# Side-chain substitutions in an antibody Fv against an Aspergillus UBX domain-containing protein

Target sequence: MSDRKRVIIRFDWDKFNDVNEKVINIIREDTGTDQFIVQPSYPPVYHPPPLSEDAIEKLKALDGVQLTFPDDEE

Starting heavy chain (HC) and light chain (LC), each numbered sequentially: VH: QVQLQQSGPELVRPGVSVKISCKGSGYSLTNLLMHWVKQSHAESLEWIGVIDLESSKTNYNQKFKDKATMTVDISSSTAYLELARLTSEDSAIYYCARIDKDNIEDDYWGQGTLVTVSS VL: DIVMTQTPKFLLVSAGDKVTITCKASQSVFFFVTWYQQKPGQSPKLLIYYASNRATGVPDRFTGSGYGTDFTFTISTVQAEDLAVYFCQQLAGKNHTFGGGTKVEIK

A model of the two together, with the target as the first chain:
């Protein structure tokens, strides 16, 4: 089942510049866009369109990336 | 009110080290990054690196990794930039700039510290 | 390092003119570009962050745009107090490189 989930993406500030390109590429390949809501902090907080499980697994594998799933906990 | 005060001008001989201070007032160190910037002339800014004022974690521009050392004294809310083995190429104005990770539009800069390396 | 090529290096303009400054990155920096103003004898001041966001208190005549490699900074109606050197900086790479600067002078 390829259900899509909303995810909030945060970074370790000292690893952000190492991993950010991979994160944006994963989002673009999965959703067709790199135009999504960004909280303009440093590091930024990404609010992409809902992601496939495949994209989420790719993001989980990256060092310095934290995911929050706002829909999972009641 | 936040103000950053840097130490005064330095006139030094080649081969020695200098340590520039940057002190803030009226703030907590939580969530703050301090950047250091070199200005060799009016149209030349170079990023030296950044230090987390709470954790002391650093990221350096590779060009400056063997030249510059960034530290922080948490008890005095003072950040330091140490420049080693100075040459005439190190003559510049050095700025500190403080950024809140959650409010990056509010940057605060020190007044700059002129370092002159005489021959 | 990501190279930021900033053009032009110098502009001499009249009050009321439109100023356009560009920065081209040697590889994609996405939206991670900041624009600074440095008036004579002063420290740099942040005007635009993340390509297009105007910092608090910055007048509406200052705007930024771009994504990827091509970024534009505009002063829509330049005023005498805008005499300064303007810099772009990218924050996407490990080294946060600046452009070479644009000196804006007013006739």
């Amino acid at each position: 089942m390829s259900d899509r989930k909303r995810v909030i993406i945060r970074f370790d500030w000292d690893k952000f510049n190492d991993v950010n390109e991979k994160v944006i590429n994963i989002i673009r390949e999965d959703t067709g866009t790199d135009q999504f809501i960004v909280q303009p902090s440093y590091p930024p907080v990404y609010h992409p369109p809902p992601l496939s499980e495949d994209a989420i697994e790719k993001l989980k594998a990256l060092d310095g990336v934290q995911l929050t799933f706002p829909d999972d906990e009641e | 009110q936040v103000q950053l005060q840097q130490s005064g001008p330095e006139l030094v001989r080649p081969g020695v080290s200098v340590k520039i201070s940057c002190k803030g007032s009226g703030y907590s160190l939580t969530n703050l990054l301090m950047h250091w910037v070199k200005q060799s002339h009016a149209e030349s800014l170079e990023w030296i690196g950044v230090i987390d004022l709470e954790s002391s974690k650093t990221n350096y521009n590779q060009k400056f990794k063997d030249k510059a050392t960034m530290t922080v004294d948490i008890s005095s809310s003072t950040a330091y930039l140490e420049l080693a083995r100075l040459t005439s190429e190190d003559s510049a104005i050095y700025y500190c700039a403080r950024i809140d990770k959650d409010n990056i539009e509010d940057d605060y800069w020190g007044q700059g510290t002129l370092v002159t390396v005489s021959s | 390092d990501i190279v930021m090529t900033q053009t032009p290096k110098f502009l001499l303009v009249s009050a009321g003119d439109k100023v356009t400054i560009t920065c081209k990155a040697s590889q994609s920096v996405f939206f991670f570009v900041t624009w600074y103003q440095q008036k004579p004898g002063q420290s740099p001041k942040l005007l635009i962050y993340y390509a297009s966001n105007r910092a608090t208190g910055v007048p509406d005549r200052f705007t930024g745009s771009g994504y990827g490699t091509d970024f534009t900074f505009t002063i829509s109606t330049v005023q005498a107090e805008d005499l300064a050197v303007y810099f772009c900086q990218q924050l996407a790479g490990k080294n946060h490189t600046f452009g070479g600067g644009t000196k804006v002078e007013i006739k």

All structures and outcomes here are computational predictions, and none comes from an assay.

## Trial 1: LC Tyr50→Phe

LC Tyr50, in CDR-L2, rests on target Pro40 and hydrogen-bonds to the backbone of target Ser41. Assuming the binder acquires Phe here, the complex is predicted to be less stable.

The ring now meets target Val38 and Pro44, and the hydrogen bond is gone. Contacts gained elsewhere do not compensate, which suggests that the hydroxyl matters.

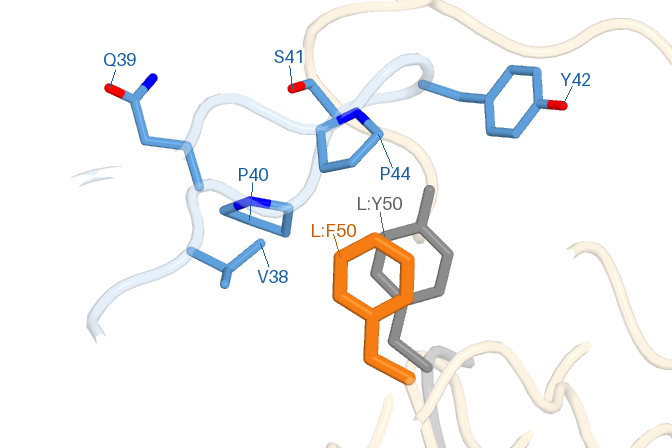
LC Tyr50→Phe, with the old side chain gray, the new one orange, and target residues including Val38, Pro40, Ser41 and Pro44 blue. Dashes in these pictures mark polar contacts in a single prediction; some don't hold up in repeat predictions, and the text doesn't count them.

## Trial 2: LC Tyr50→Leu

Leucine replaces the same tyrosine beside target Pro40 and Ser41. Under this substitution, the interface is expected to become much weaker.

Leucine still touches Pro40 but cannot hydrogen-bond through its side chain. Losing the ring, a good partner for proline, probably adds to the cost of losing the hydroxyl.

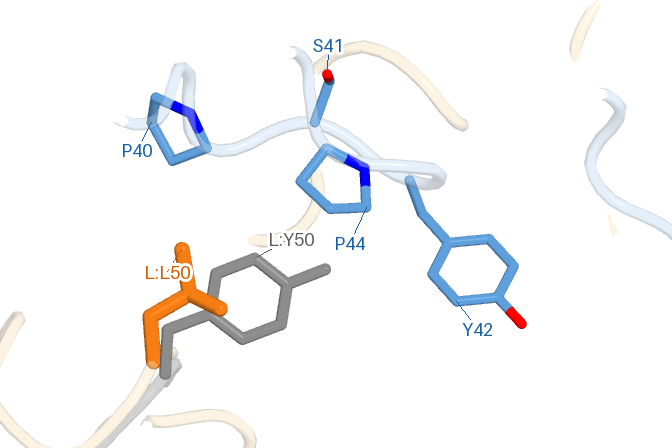
LC Tyr50→Leu beside target Pro40, Ser41, Tyr42 and Pro44.

## Trial 3: LC Phe32→Trp

LC Phe32, in CDR-L1, contacts target Phe16, Asn20 and Pro44. With Trp, predicted target engagement is greatly reduced relative to the working design.

The indole trades Asn20 for target Tyr46, while LC Phe30 loses target Glu21. The larger ring may crowd the site and displace its neighbors.

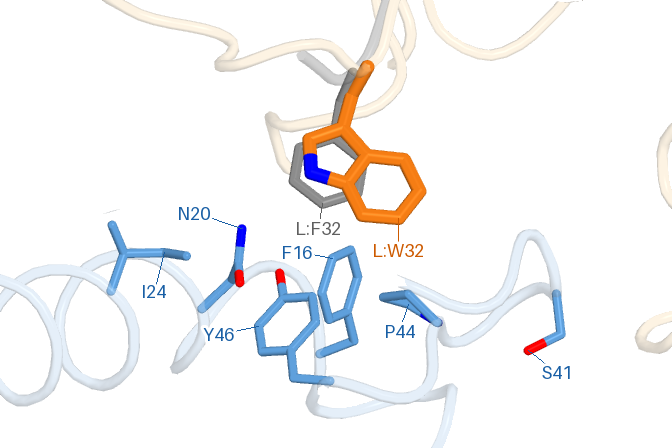
LC Phe32→Trp among target Phe16, Asn20, Pro44 and Tyr46.

## Trial 4: LC Phe30→Met

LC Phe30, in CDR-L1, lies against the helical target residues Glu21 and Ile24. Changing it to Met loosens the binder's modelled hold.

Methionine keeps only Ile24, and LC Phe32 loses target Asn20. A flexible chain seems to cover this helix less well than a flat ring.

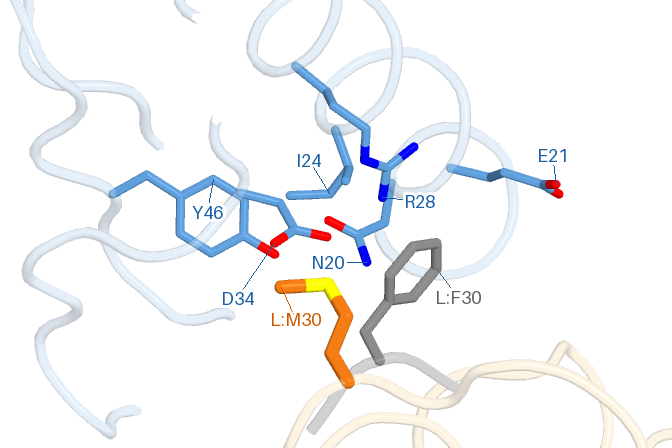
LC Phe30→Met near target Asn20, Glu21 and Ile24.

## Trial 5: HC Asp102→Leu

HC Asp102, in CDR-H3, only grazes target Ser41. Assuming the binder acquires Leu here, the complex is predicted to be more stable, and the substitution enters the working design.

Leucine's contact with Ser41 is just as marginal, so the contacts do not explain the gain. One possibility is that an unpaired charge near the interface carries a desolvation cost that leucine avoids.

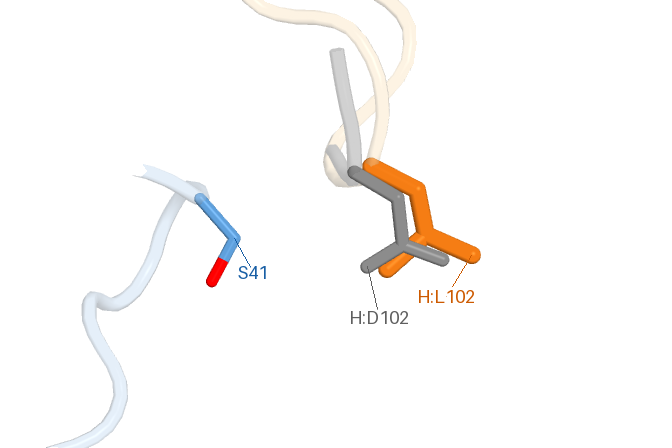
HC Asp102→Leu beside target Ser41.

## Trial 6: LC Leu91→Glu

LC Leu91, in CDR-L3, hydrogen-bonds to target Asn17 through its own backbone. With Glu, the computed interface becomes neither stronger nor weaker, and the working design keeps Leu.

The backbone bond persists, although LC His96 loses its hydrogen bond to Asn17. The tolerance probably arises because position 91 engages the target through its main chain.

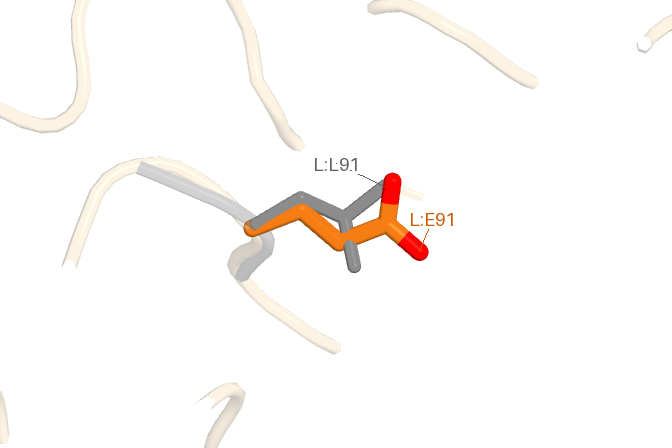
LC Leu91→Glu, with no target residue close enough to draw.

## Trial 7: LC Leu91→Met

Methionine replaces the same leucine, whose backbone bonds to target Asn17. Predicted engagement is comparable to that of the working design, which stays unchanged.

The backbone bond again survives. HC Lys57 gains a salt bridge to target Asp14 while LC His96 loses its bond to Asn17, and these shifts may offset each other.

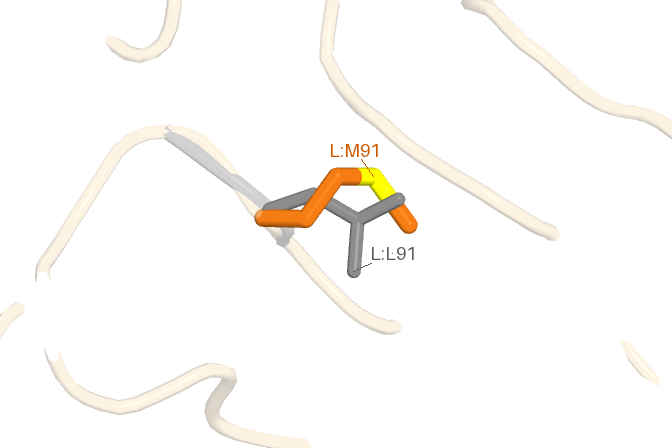
LC Leu91→Met, with no target residue near enough to show.

## Trial 8: HC Asp52→Tyr

HC Asp52, in CDR-H2, both touches and hydrogen-bonds to target Trp13. Changing it to Tyr makes the predicted hold far looser.

The variant cannot be placed reliably on the target, so its contacts are unknown. A bulky ring plausibly cannot fit where the short carboxylate meets the indole.

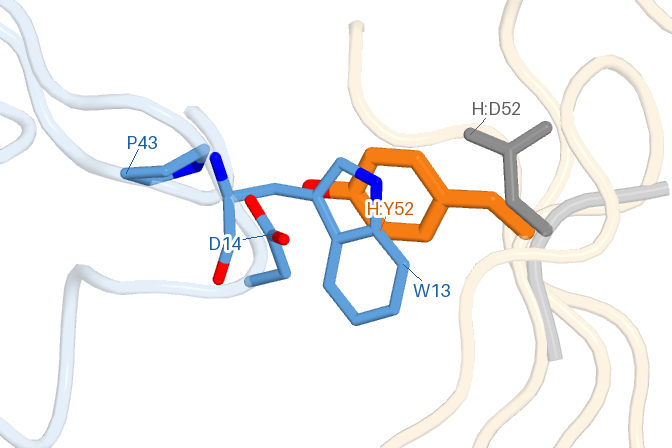
HC Asp52→Tyr laid onto the earlier design's pose, near target Trp13, Asp14 and Pro43.

## Trial 9: LC Tyr50→Leu

This substitution recurs, now alongside HC Leu102, and again removes the tyrosine that engages target Pro40 and Ser41. Assuming the binder acquires it, the complex is expected to be far less stable.

Leucine retains only Pro40. A salt bridge gained between HC Lys57 and target Asp14 apparently cannot make up for the ring and hydroxyl.

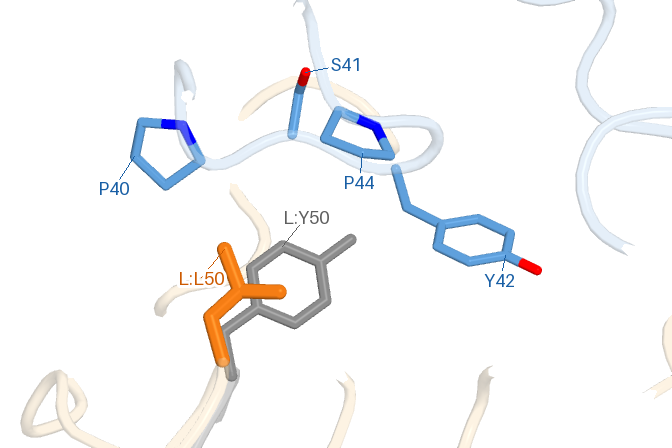
LC Tyr50→Leu with target Pro40, Ser41, Tyr42 and Pro44.

## Trial 10: HC Leu33→Ile

HC Leu33, in CDR-H1, sits against target Trp13 and Tyr42. Under the change to Ile, the modelled interface becomes much weaker.

Isoleucine keeps Tyr42 but loses Trp13, and HC Asn59 loses its hydrogen bond to the backbone of target Asp14. These isomers differ in where they branch, so shape is the likely cause.

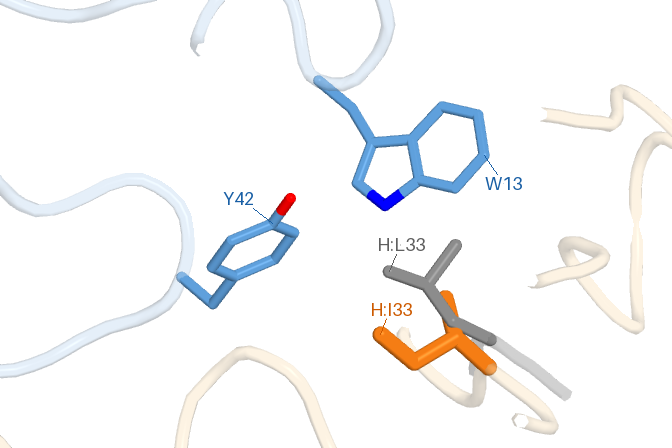
HC Leu33→Ile beside target Trp13 and Tyr42.

## Trial 11: LC Phe32→Leu

Leucine replaces the ring that contacts target Phe16, Asn20 and Pro44. Predicted engagement improves, and LC Leu32 joins HC Leu102 in the working design.

Leucine touches only Phe16, but neighboring LC Phe31 now reaches target Pro44 and Tyr46, and HC Lys57 pairs with target Asp14. The smaller residue probably gives its neighbor room to settle, so a position can shed contacts while the interface as a whole benefits.

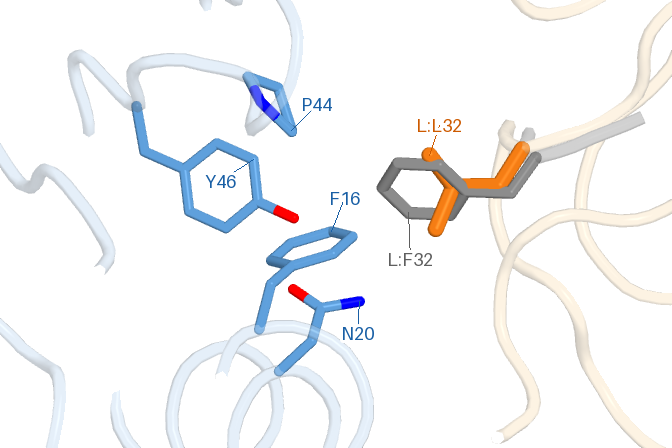
LC Phe32→Leu among target Phe16, Asn20, Pro44 and Tyr46.

## Trial 12: LC Leu32→Ile

LC Leu32 now leans on target Phe16. Changing it to Ile loosens the computed hold.

Isoleucine also touches Phe16, so the contacts leave the difference unexplained. Branching next to the backbone may suit this loop less well.

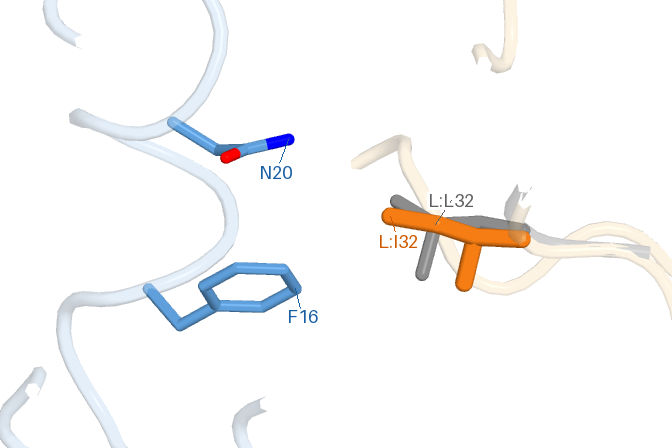
LC Leu32→Ile near target Phe16 and Asn20.

## Trial 13: LC Leu32→Arg

Arginine takes the place of the leucine against target Phe16. Assuming the binder acquires it, the complex is predicted to be far less stable.

No trustworthy binding arrangement emerges. A long, charged side chain is presumably hard to accommodate in this largely nonpolar space.

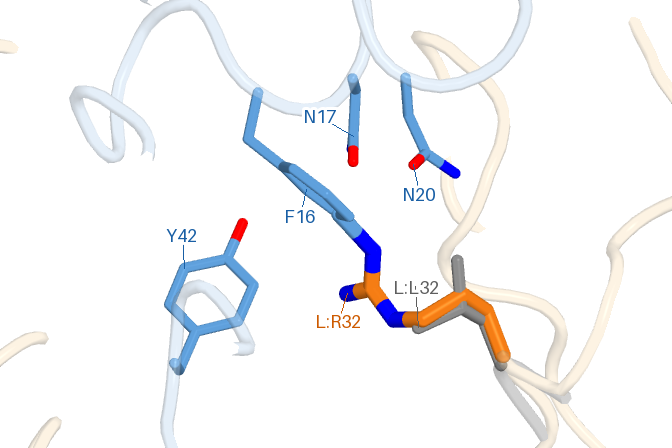
LC Leu32→Arg with target Phe16, Asn17, Asn20 and Tyr42.

## Trial 14: LC Leu91→Arg

LC Leu91 still contributes its backbone bond to target Asn17. Under the change to Arg, the interface is expected to become weaker.

That bond remains, but HC Lys101 loses its packing against target Tyr42, as does LC Tyr50 against target Ser41. Since Glu and Met are tolerated in an earlier working design, arginine's length or positive charge may disturb nearby loops.

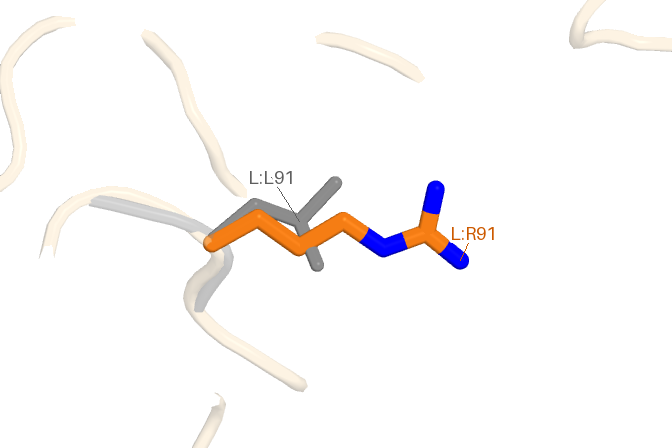
LC Leu91→Arg, with no target residue within drawing distance.

## Trial 15: LC Phe31→Ile

LC Phe31, in CDR-L1, spans target Val38, Pro44 and Tyr46. With Ile, modelled engagement is reduced relative to the working design.

Isoleucine reaches only Val38. LC Phe30 picks up target Phe36, Val38 and Tyr46 but leaves Glu21. The shorter side chain probably cannot span the patch, and the rearrangement does not repay the loss.

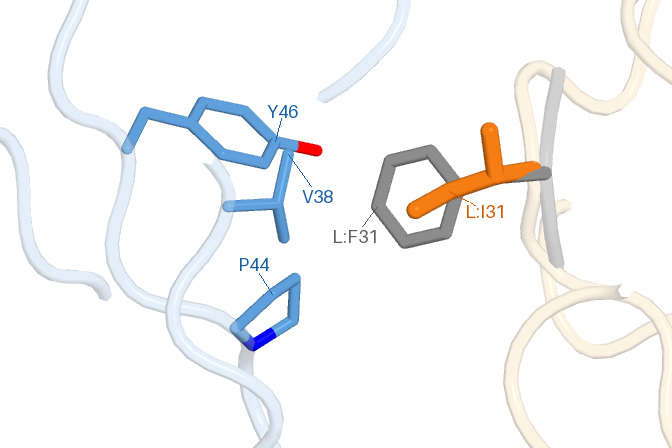
LC Phe31→Ile beside target Val38, Pro44 and Tyr46.

## Trial 16: LC Phe30→Lys

LC Phe30 covers target Glu21 and Ile24. Changing it to Lys makes the predicted hold much looser.

Lysine keeps Ile24 but forms no salt bridge with Glu21, and its charge lies close to target Arg28. Repulsion likely compounds the loss of the ring.

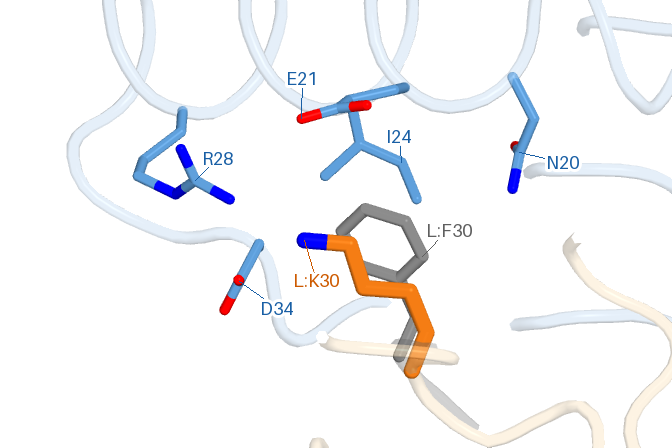
LC Phe30→Lys near target Glu21, Ile24 and Arg28.

## Trial 17: LC Leu32→Tyr

Tyrosine replaces the leucine resting on target Phe16. Assuming the binder acquires it, the computed complex is much less stable.

Tyrosine contacts Phe16 and Pro44 and hydrogen-bonds to Tyr46 on the target. However, LC Phe31 loses both Pro44 and Tyr46, and HC Asn59 loses its bond to target Asp14. As with Phe and Trp, a ring here appears to compete with LC Phe31 for space.

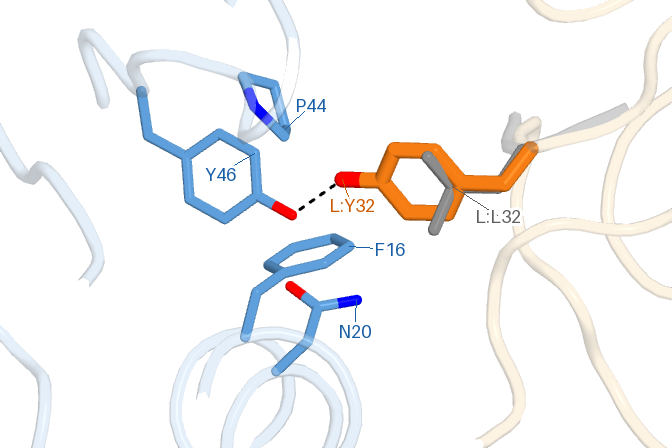
LC Leu32→Tyr among target Phe16, Asn20, Pro44 and Tyr46.

## Trial 18: LC Phe31→Tyr

This substitution adds a hydroxyl to the ring lying across target Val38, Pro44 and Tyr46. Under it, the interface is predicted to become weaker.

Only the Val38 contact remains. The hydroxyl may lack room or a polar partner, pushing the ring off the patch.

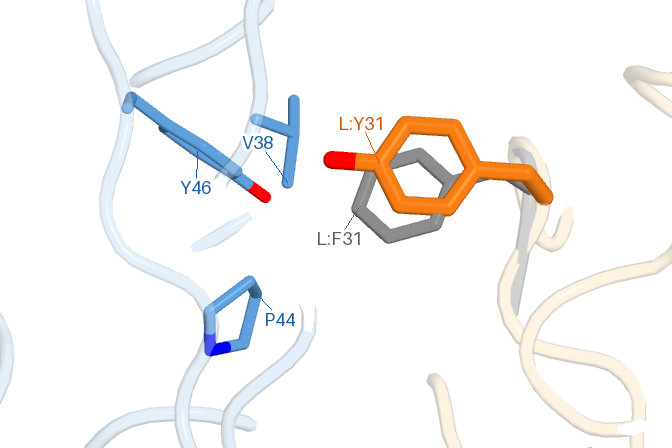
LC Phe31→Tyr beside target Val38, Pro44 and Tyr46.

## The resulting design

The best design overall carries HC Asp102→Leu + LC Phe32→Leu. It is predicted to bind far better than the starting design, and its interface is modelled with confidence.

Final sequences: VH: QVQLQQSGPELVRPGVSVKISCKGSGYSLTNLLMHWVKQSHAESLEWIGVIDLESSKTNYNQKFKDKATMTVDISSSTAYLELARLTSEDSAIYYCARIDKLNIEDDYWGQGTLVTVSS VL: DIVMTQTPKFLLVSAGDKVTITCKASQSVFFLVTWYQQKPGQSPKLLIYYASNRATGVPDRFTGSGYGTDFTFTISTVQAEDLAVYFCQQLAGKNHTFGGGTKVEIK

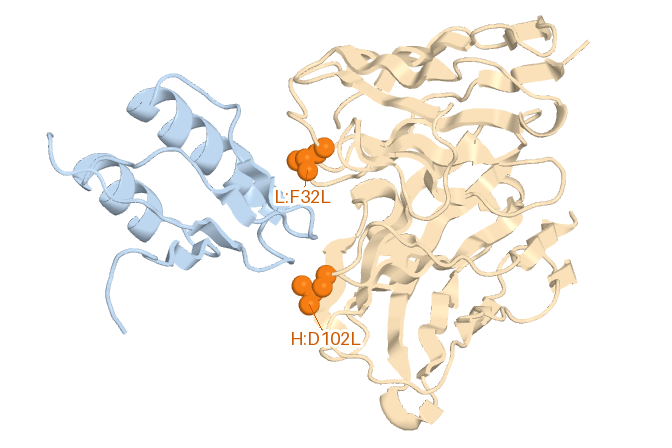
The whole final complex, with the target pale blue, the binder pale orange, and the side chains from HC Asp102→Leu + LC Phe32→Leu as orange spheres.

## What this target wants from a binder

Around target Trp13 and Tyr42, the predictions favor precise shapes: Leu over Ile at HC 33, and a short, hydrogen-bonding Asp over Tyr at HC 52. Along target Pro40 and Ser41, they favor Tyr at LC 50, apparently for both ring and hydroxyl, and Leu over Asp at the peripheral HC 102.

In CDR-L1, they favor Phe at LC 30 against target Glu21 and Ile24, Phe at LC 31 across target Val38, Pro44 and Tyr46, and a smaller, nonpolar Leu at LC 32 against target Phe16.

The CDR-L3 backbone engages target Asn17, and LC 91 accepts Leu, Met or Glu. HC Lys101 and Ile104 also contact the target loop around Tyr42, while HC Lys57 and LC Lys94 pair with target Asp14 and Asp18, respectively, though no trial varies these binder residues.

The predictions disfavor positive charge at LC 30, 32 and 91, aromatic bulk or β-branching at LC 32, and either a shorter side chain or an added hydroxyl at LC 31. More broadly, they favor side chains that fit their own site while leaving their neighbors' contacts intact.